# Mutational analysis of a nanobody designed against a DUF2132 domain-containing protein

The site on this DUF2132 domain-containing protein from Pseudomonadota posed a problem of mixed chemistry. Its helices placed aromatic and aliphatic side chains among charged ones, beside a short loop bearing an aspartate. A binder had to cover the nonpolar surface without leaving polar groups deprived of both water and a partner. All structures and binding effects described here came from computation rather than experiment.

Target sequence: MNQTSKDPLHGKKLADILDELLDYYGGFDGLSREVDIRCFCIDPSVKSSLKFLRTTPWAREKVESLYLYVLRQKAKAAKQAALESENE

Starting nanobody (VHH): QVQLVESGGGPVEAGGSLRLSCAASGRTGSIFNLAWFRQAPGKEREFLSVLRLVVPGTSIADSVKGRFTMSRDPAKITVYLQMNGLKPEDTAVYYCAAATRFIPGGGYRPSDYDDWGQGTQVTVSS

In silico complex, binder last:
Amino acid sequence: MNQTSKDPLHGKKLADILDELLDYYGGFDGLSREVDIRCFCIDPSVKSSLKFLRTTPWAREKVESLYLYVLRQKAKAAKQAALESENE
Amino acid sequence: QVQLVESGGGPVEAGGSLRLSCAASGRTGSIFNLAWFRQAPGKEREFLSVLRLVVPGTSIADSVKGRFTMSRDPAKITVYLQMNGLKPEDTAVYYCAAATRFIPGGGYRPSDYDDWGQGTQVTVSS
Repeated sequence: MNQTSKDPLHGKKLADILDELLDYYGGFDGLSREVDIRCFCIDPSVKSSLKFLRTTPWAREKVESLYLYVLRQKAKAAKQAALESENE
Repeated sequence: QVQLVESGGGPVEAGGSLRLSCAASGRTGSIFNLAWFRQAPGKEREFLSVLRLVVPGTSIADSVKGRFTMSRDPAKITVYLQMNGLKPEDTAVYYCAAATRFIPGGGYRPSDYDDWGQGTQVTVSS
């Protein structure tokens, strides 16, 4: 079930999502701590991970959900930083 | 989709301890949260603890903090509830529950959970 009336992932490729998550969490070591997907723990690579995610709907859903969470965290951090700048 | 089986309940004297287990099977890869709830007769289900598997973390209800501890078997999707210092008011059916969708900032309500075990009875005598 789509959890929003708009698709916040419209036009976003799975490979780009994975790259952004790897950047945010500092590689597969960090990413695997944030989401319990075995292919991020055992011999991880971008190629193998994308292959698994494209063929495994529950895993893709976990990765997409984590990505939306990260977007929200980035937005919260930017808003807080802006508010603190105004108060200084 | 996900089957959950609780075990480890039973009678115990006040001040005693029990460890409950919840074994998950089926589509366990789909699990985002595993939680413990309890329900005393005539009462609504009460949140006890949650383990999050995406953005990992554990939360425990204030009413049992310091007495109950949630943990997991690192090799499989099995979670435990260690219950110490048991009181007669802890008498209830204890349920394991699984959510198969992301619940940011949540996981505290029974309506957050899709799959439930059959429960295990804990009876604390005084």

Residues were numbered sequentially along each chain, not by an antibody scheme. Initially, CDR1 lay against target Glu61 and Lys62, CDR2 reached from target Arg33 and Glu34 to Lys62, Leu66 and Tyr69, and CDR3 touched target Ser65. Binder framework residue Arg72 formed a salt bridge with target Asp36. All mutations were made in the binder, each time in the best design so far, termed the template.

## Gly29Asn and Phe32Arg

In CDR1, Gly29 made a backbone hydrogen bond to target Lys62, and Phe32 lay against target Glu61 and Lys62. In the prediction, these mutations seemed highly unfavorable to binding when placed in the template. No reliable binding mode emerged. Arginine may have been repelled by the lysine, although its effect was not isolated.

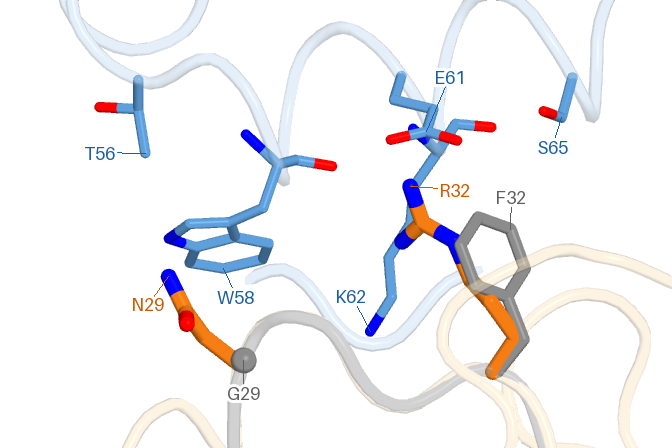
Phe32Arg and Gly29Asn overlaid on the template pose near target Trp58, Glu61 and Lys62, with old side chains gray, new ones orange and target residues blue. Dashes in these pictures mark polar contacts in a single prediction; the description keeps to bonds found in a majority of the models.

## Ser30Asn and Phe32Leu

Ser30 grazed target Trp58 and Lys62, while Phe32 covered target Glu61 and Lys62. This mutant's predicted affinity sank far below the template's. Its placement was uncertain, possibly because leucine, though hydrophobic, could not reproduce the flat face of a ring.

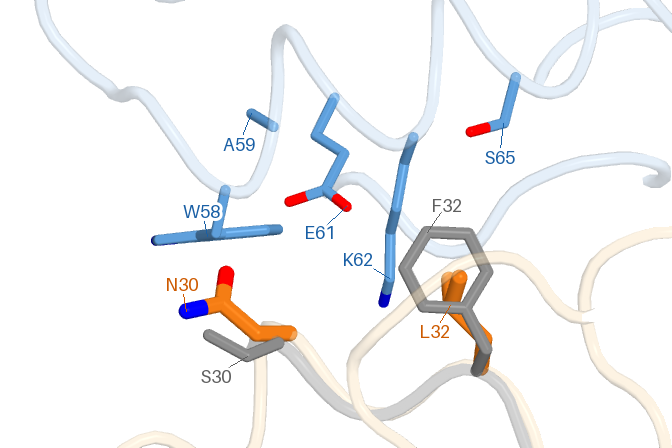
Phe32Leu and Ser30Asn overlaid on the template pose near target Trp58, Glu61 and Lys62.

## Arg27Ile and Phe32Tyr

Arg27 made marginal contact with target Trp58, and Phe32 rested on target Glu61 and Lys62. With both mutations, the modelled binder appeared to bind much less tightly, and its contacts could not be assigned. Tyrosine preserved the ring, so either its hydroxyl was poorly accommodated or the change at position 27 mattered more than expected.

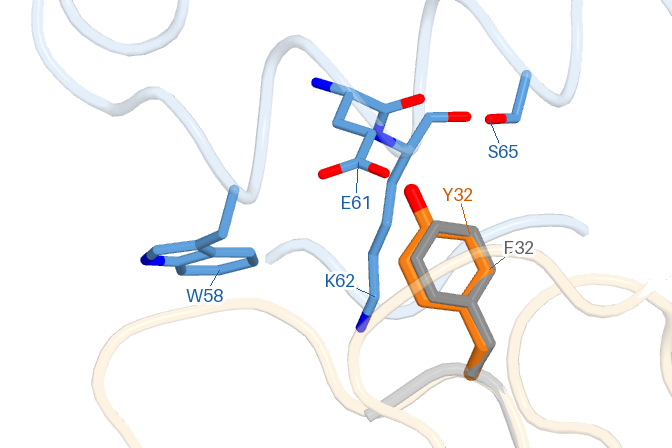
Phe32Tyr overlaid on the template pose near target Trp58, Glu61, Lys62 and Ser65.

## Thr100Lys and Pro104Trp

In CDR3, Thr100 only brushed target Glu61, and Pro104 had no persistent contact. Grafting these mutations onto the template greatly improved its predicted grip, and both were carried forward.

Trp104 now lay against target Leu68, Tyr69 and Arg72. A broad indole suits such a patch, since it can cover aliphatic and aromatic surface and also lie favorably alongside arginine. Lys100 remained peripheral to target Glu61 despite their complementary charges. Tryptophan was therefore the likelier contributor, but neither mutation was tested alone.

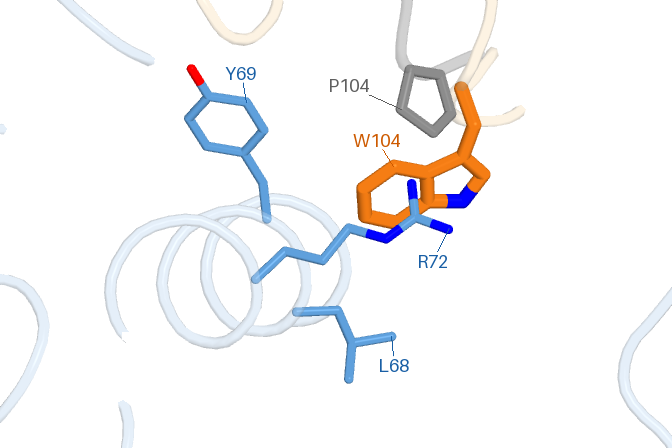
Pro104Trp with target Leu68, Tyr69 and Arg72.

## Phe32Trp and Trp104Ile

In the new template, Phe32 contacted target Glu61, Lys62 and Ser65, and Trp104 covered target Leu68, Tyr69 and Arg72. The computed verdict on this pair was a large loss of binding, with no well-defined complex. Tryptophan may have crowded the first patch, while isoleucine may have been too small to span the second.

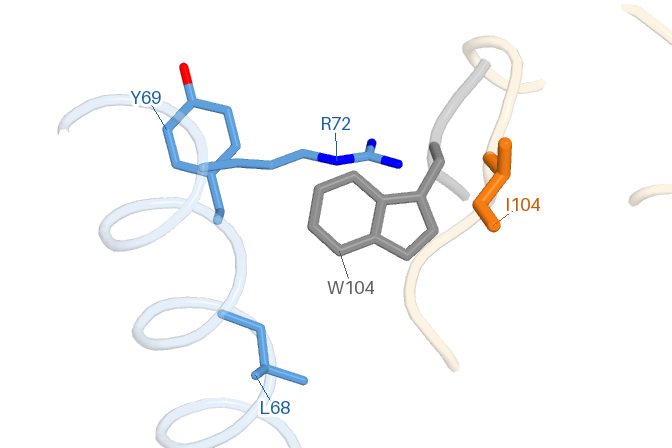
Trp104Ile overlaid on the template pose near target Leu68, Tyr69 and Arg72.

## Phe32Leu and Leu53Tyr

Phe32 sat against target Glu61, Lys62 and Ser65, while Leu53 in CDR2 skimmed target Glu34, Val35 and Asp36. Placed in the template, these mutations seemed strongly unfavorable to predicted binding. The mutant could not be positioned reliably. A second loss involving Phe32Leu suggested a need for the ring, leaving the role of Tyr53 unresolved.

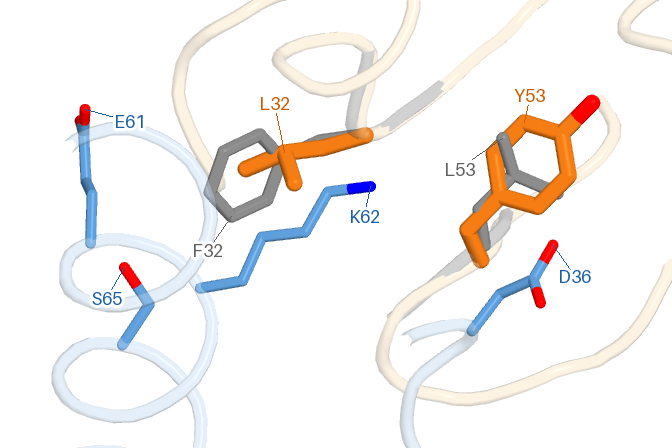
Phe32Leu and Leu53Tyr overlaid on the template pose near target Asp36, Glu61, Lys62 and Ser65.

## Gly29Asp and Trp104Ile

The Gly29 backbone hydrogen-bonded to target Lys62, and Trp104 engaged target Leu68, Tyr69 and Arg72. The mutant's computed affinity fell far below that of the template. No dependable orientation was found. Removal of the indole was again a plausible cause, although aspartate may have contributed.

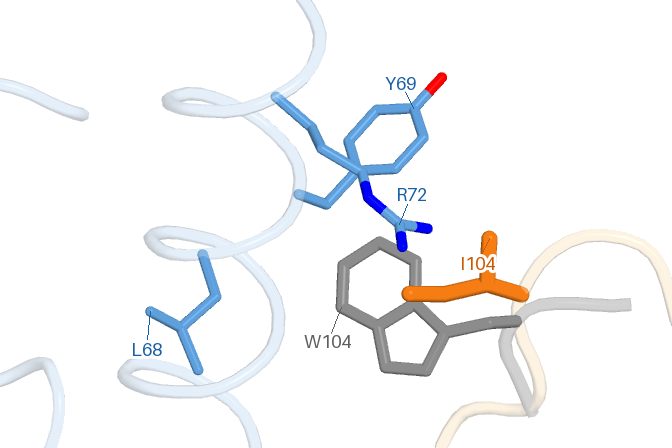
Trp104Ile superposed on the template pose beside target Leu68, Tyr69 and Arg72.

## Ile31Ser and Lys100Thr

Ile31 made a backbone hydrogen bond to target Lys62, and Lys100 lightly touched target Glu61. With serine introduced and threonine restored, the binder was predicted to bind far less tightly. Its interface was undefined, and the earlier contacts did not explain why, since serine retains the same backbone groups. Isoleucine may have supported the shape of CDR1.

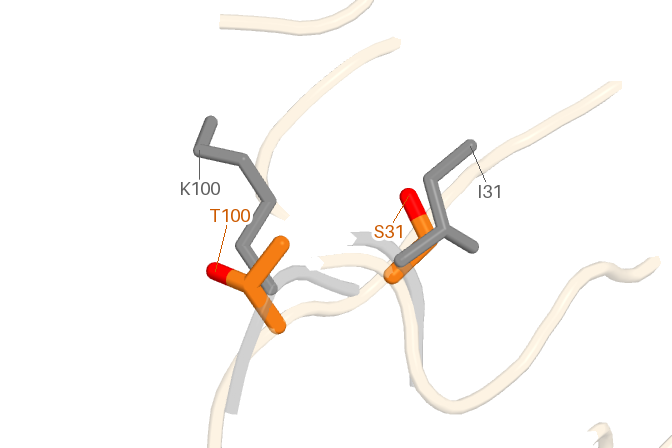
Ile31Ser and Lys100Thr overlaid on the template pose, with no target residue close enough to draw.

## Ile31Val and Leu53Pro

Ile31 bonded through its backbone to target Lys62, and Leu53 bordered target Glu34, Val35 and Asp36. Introducing the pair greatly loosened the template's modelled grip, and no convincing complex remained. Proline lacks an amide hydrogen and restricts the backbone, so it may have distorted CDR2.

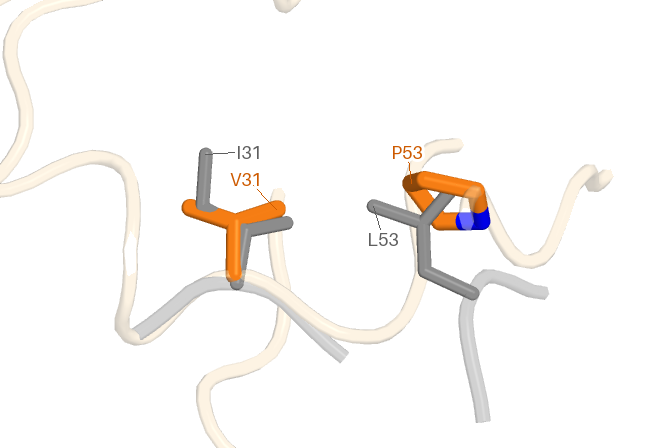
Leu53Pro and Ile31Val overlaid on the template pose, with no target residue within drawing range.

## Arg27Tyr and Gly29Phe

Arg27 had no lasting contact in this template, whereas Gly29 kept its backbone hydrogen bond to target Lys62. The prediction for these mutations was a large loss of binding. The binding mode was uncertain, and the contacts did not reveal which new aromatic residue was responsible.

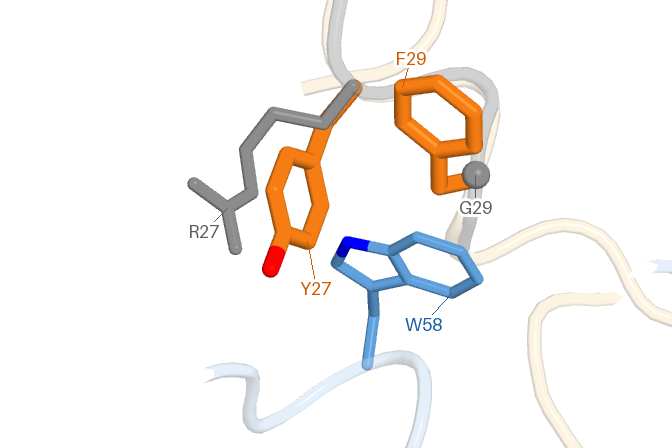
Gly29Phe and Arg27Tyr with target Trp58.

## Ile31Leu and Phe102Val

Ile31 hydrogen-bonded through its backbone to target Lys62, and Phe102 in CDR3 leaned on target Ser65 and Tyr69. In the model, the pair seemed very unfavorable to binding and gave no trustworthy placement. Valine was perhaps too short to reach both partners, and leucine may have altered CDR1 packing.

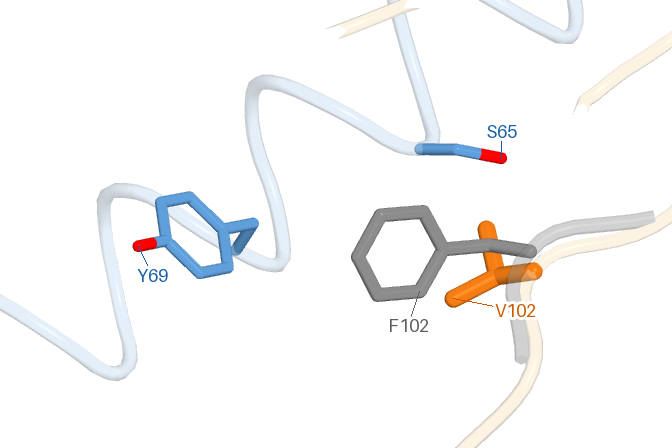
Phe102Val overlaid on the template pose near target Ser65 and Tyr69.

## Gly29Tyr and Pro56Gln

Gly29 offered only its backbone bond to target Lys62, and Pro56 in CDR2 rested on target Arg33 and Glu34. This mutant's predicted affinity rose above the template's, and both mutations were retained.

Tyr29 kept the backbone bond and added packing against target Trp58. Gln56 hydrogen-bonded to the backbone of target Ser32 and Arg33, lay along Arg33, Glu34 and Val35, and paired its own backbone with that of Glu34. Elsewhere, binder Leu53 gained a main-chain hydrogen bond with target Asp36, while binder Phe32 lost contact with target Ser65.

Unlike proline, glutamine has hydrogen-bond donors in both backbone and side chain, which probably helped CDR2 pair with this stretch. The two contributions were not separated, but the tolerance of Tyr29 argued against ring size alone explaining the earlier loss with Phe29.

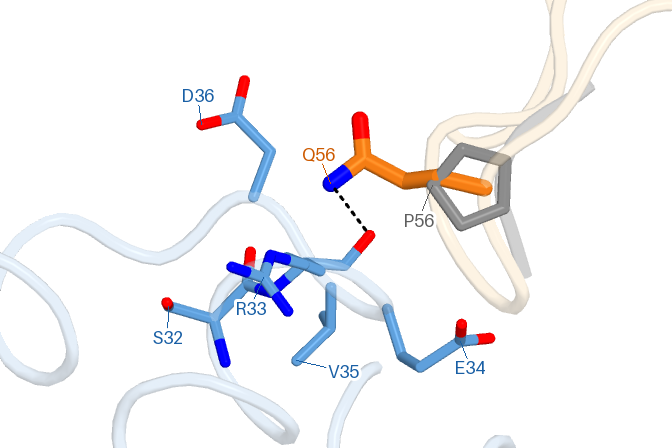
Pro56Gln with target Ser32, Arg33, Glu34, Val35 and Asp36.

## Tyr29Met and Ile31Asp

Tyr29 lay against target Trp58, and both Tyr29 and Ile31 made backbone bonds to target Lys62. With these mutations, the modelled binder appeared to hold the target much less tightly and had no settled position. A charge replacing the hydrophobic Ile31 may have disturbed CDR1, although an effect of methionine could not be excluded.

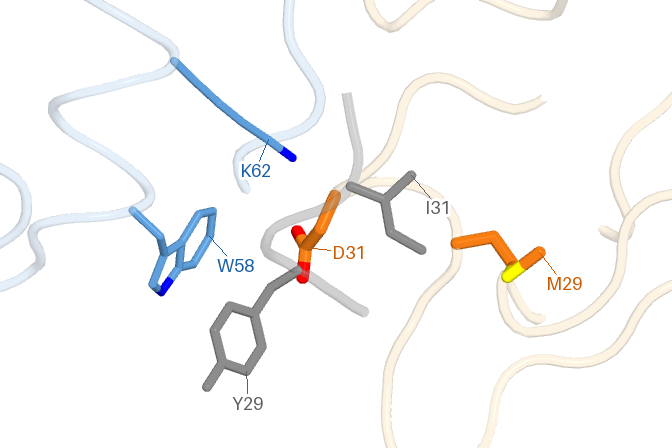
Tyr29Met and Ile31Asp overlaid on the template pose near target Trp58 and Lys62.

## Phe32Met and Leu53Val

Phe32 contacted target Glu61 and Lys62, and Leu53 shared a main-chain hydrogen bond with target Asp36. Grafting in both mutations sharply weakened the predicted grip, leaving the interface unresolved. Flexible methionine may have been a poor substitute for a rigid ring, and β-branched valine may have shifted the CDR2 backbone.

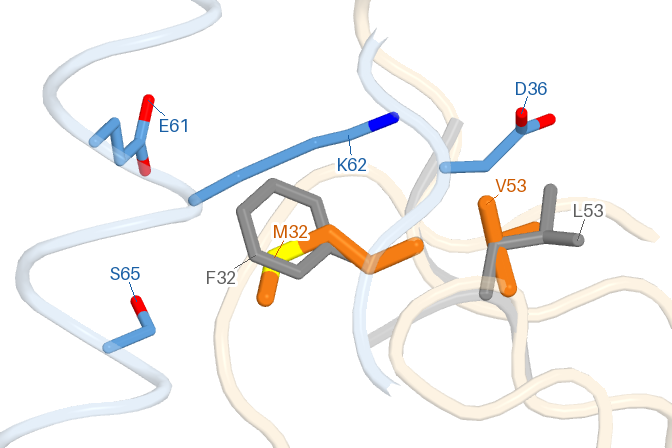
Phe32Met and Leu53Val overlaid on the template pose near target Asp36, Glu61, Lys62 and Ser65.

## Tyr29Asn and Leu53Phe

Tyr29 touched target Trp58 and bonded through its backbone to target Lys62, while Leu53 paired with the backbone of target Asp36. The computed verdict was a gain in binding, and this mutant became the template.

Asn29 preserved both contacts, so a ring was evidently unnecessary there. Phe53 kept the main-chain bond and also packed against target Asp36. Binder Gln56 now reached that aspartate too, and binder Phe32 regained target Ser65. The larger side chain at position 53 may have seated CDR2 more snugly, although its effect was not isolated. The tolerance of Asn29 also pointed to Phe32Arg as the likelier liability in the first mutant.

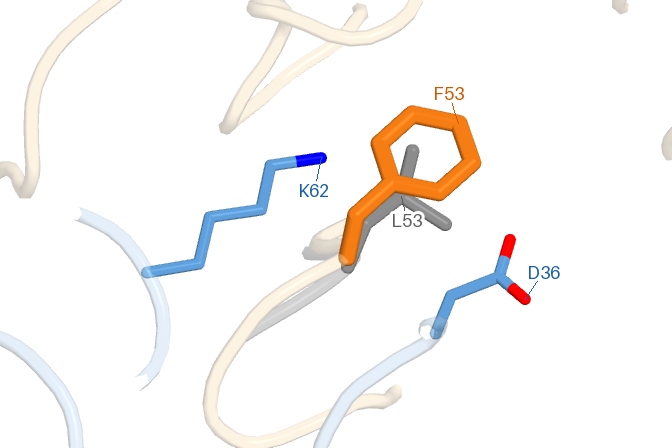
Leu53Phe with target Asp36 and Lys62.

## Phe32His and Trp104Glu

Phe32 covered target Glu61, Lys62 and Ser65, and Trp104 covered target Leu68, Tyr69 and Arg72. In this template, the pair seemed highly unfavorable to predicted binding. No credible arrangement was obtained. Glutamate could in principle pair with target Arg72, but that presumably could not offset the nonpolar surface lost at both positions.

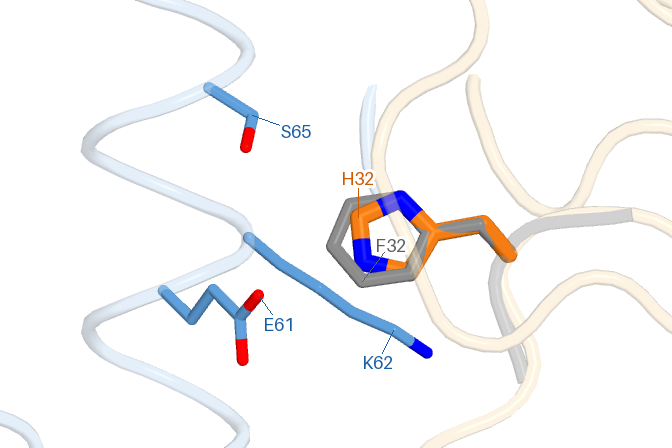
Phe32His overlaid on the template pose near target Glu61, Lys62 and Ser65.

## Ser30Thr and Phe32Ala

Ser30 lay at the fringe of target Trp58 and Lys62, and Phe32 pressed on target Glu61, Lys62 and Ser65. The mutant's expected affinity dropped far below the template's, and its orientation was indeterminate. Cutting the ring back to a methyl group probably left a gap, a more drastic change than serine to threonine.

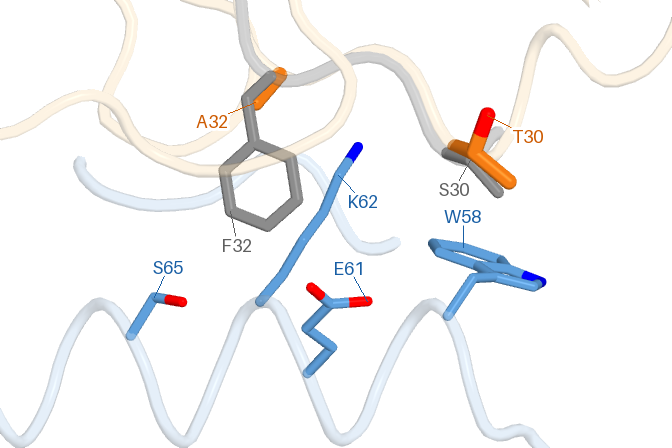
Phe32Ala and Ser30Thr overlaid on the template pose near target Trp58, Glu61, Lys62 and Ser65.

## Asn29Ser and Phe53Gly

Asn29 contacted target Trp58 and Lys62, and Phe53 engaged target Asp36 by packing and backbone pairing. With these smaller residues, the binder was predicted to bind much less tightly. No contacts could be assigned with confidence. Glycine removed the ring and may have made CDR2 too flexible, while serine offered less surface to target Trp58.

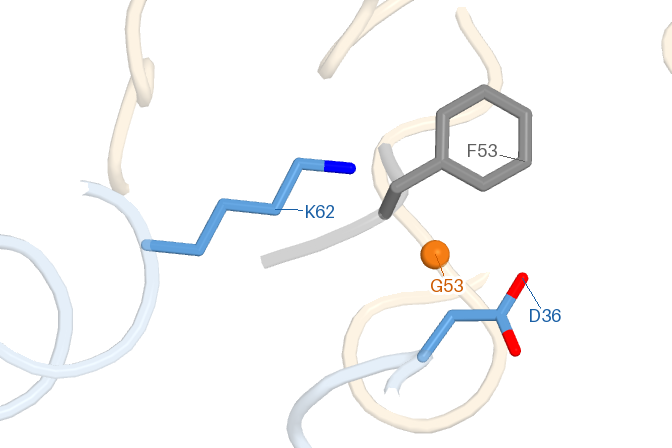
Phe53Gly overlaid on the template pose near target Asp36 and Lys62.

## Gly29Asn, Leu53Phe, Pro56Gln, Thr100Lys and Pro104Trp combined

The best design overall carried these five mutations. It was predicted to bind far better than the starting nanobody, through a confidently modelled interface.

Final sequence: QVQLVESGGGPVEAGGSLRLSCAASGRTNSIFNLAWFRQAPGKEREFLSVLRFVVQGTSIADSVKGRFTMSRDPAKITVYLQMNGLKPEDTAVYYCAAAKRFIWGGGYRPSDYDDWGQGTQVTVSS

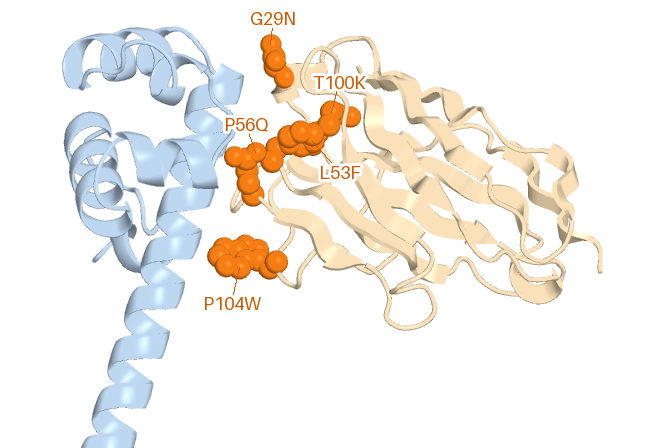
The final complex, with the target pale blue, the binder pale orange and side chains that differ from the start as orange spheres.

The predictions favored aromatic binder residues along the target's helical surface: Phe32 against Glu61, Lys62 and Ser65, Phe102 against Ser65 and Tyr69, and Trp104 against Leu68, Tyr69 and Arg72. Binder Val54 and Val55, never varied, added compact nonpolar packing. Target Lys62 was held by backbone bonds from binder Ile31 and position 29, where asparagine or tyrosine also reached target Trp58.

Along target residues 32 to 36, the predictions favored backbone pairing with binder Phe53, Val55 and Gln56, supported by a phenyl ring at position 53, a hydrogen-bonding amide at 56, and the salt bridge from binder Arg72 to target Asp36.

They disfavored every mutant that replaced binder Phe32, Ile31, Phe102 or Trp104, even with similar residues at 31 and 32, as well as those with tyrosine, proline, valine or glycine at 53. Because mutations always came in pairs, these individual preferences remained inferences. Overall, the predictions favored keeping the existing hydrophobic side chains while adding packing and hydrogen bonds around them.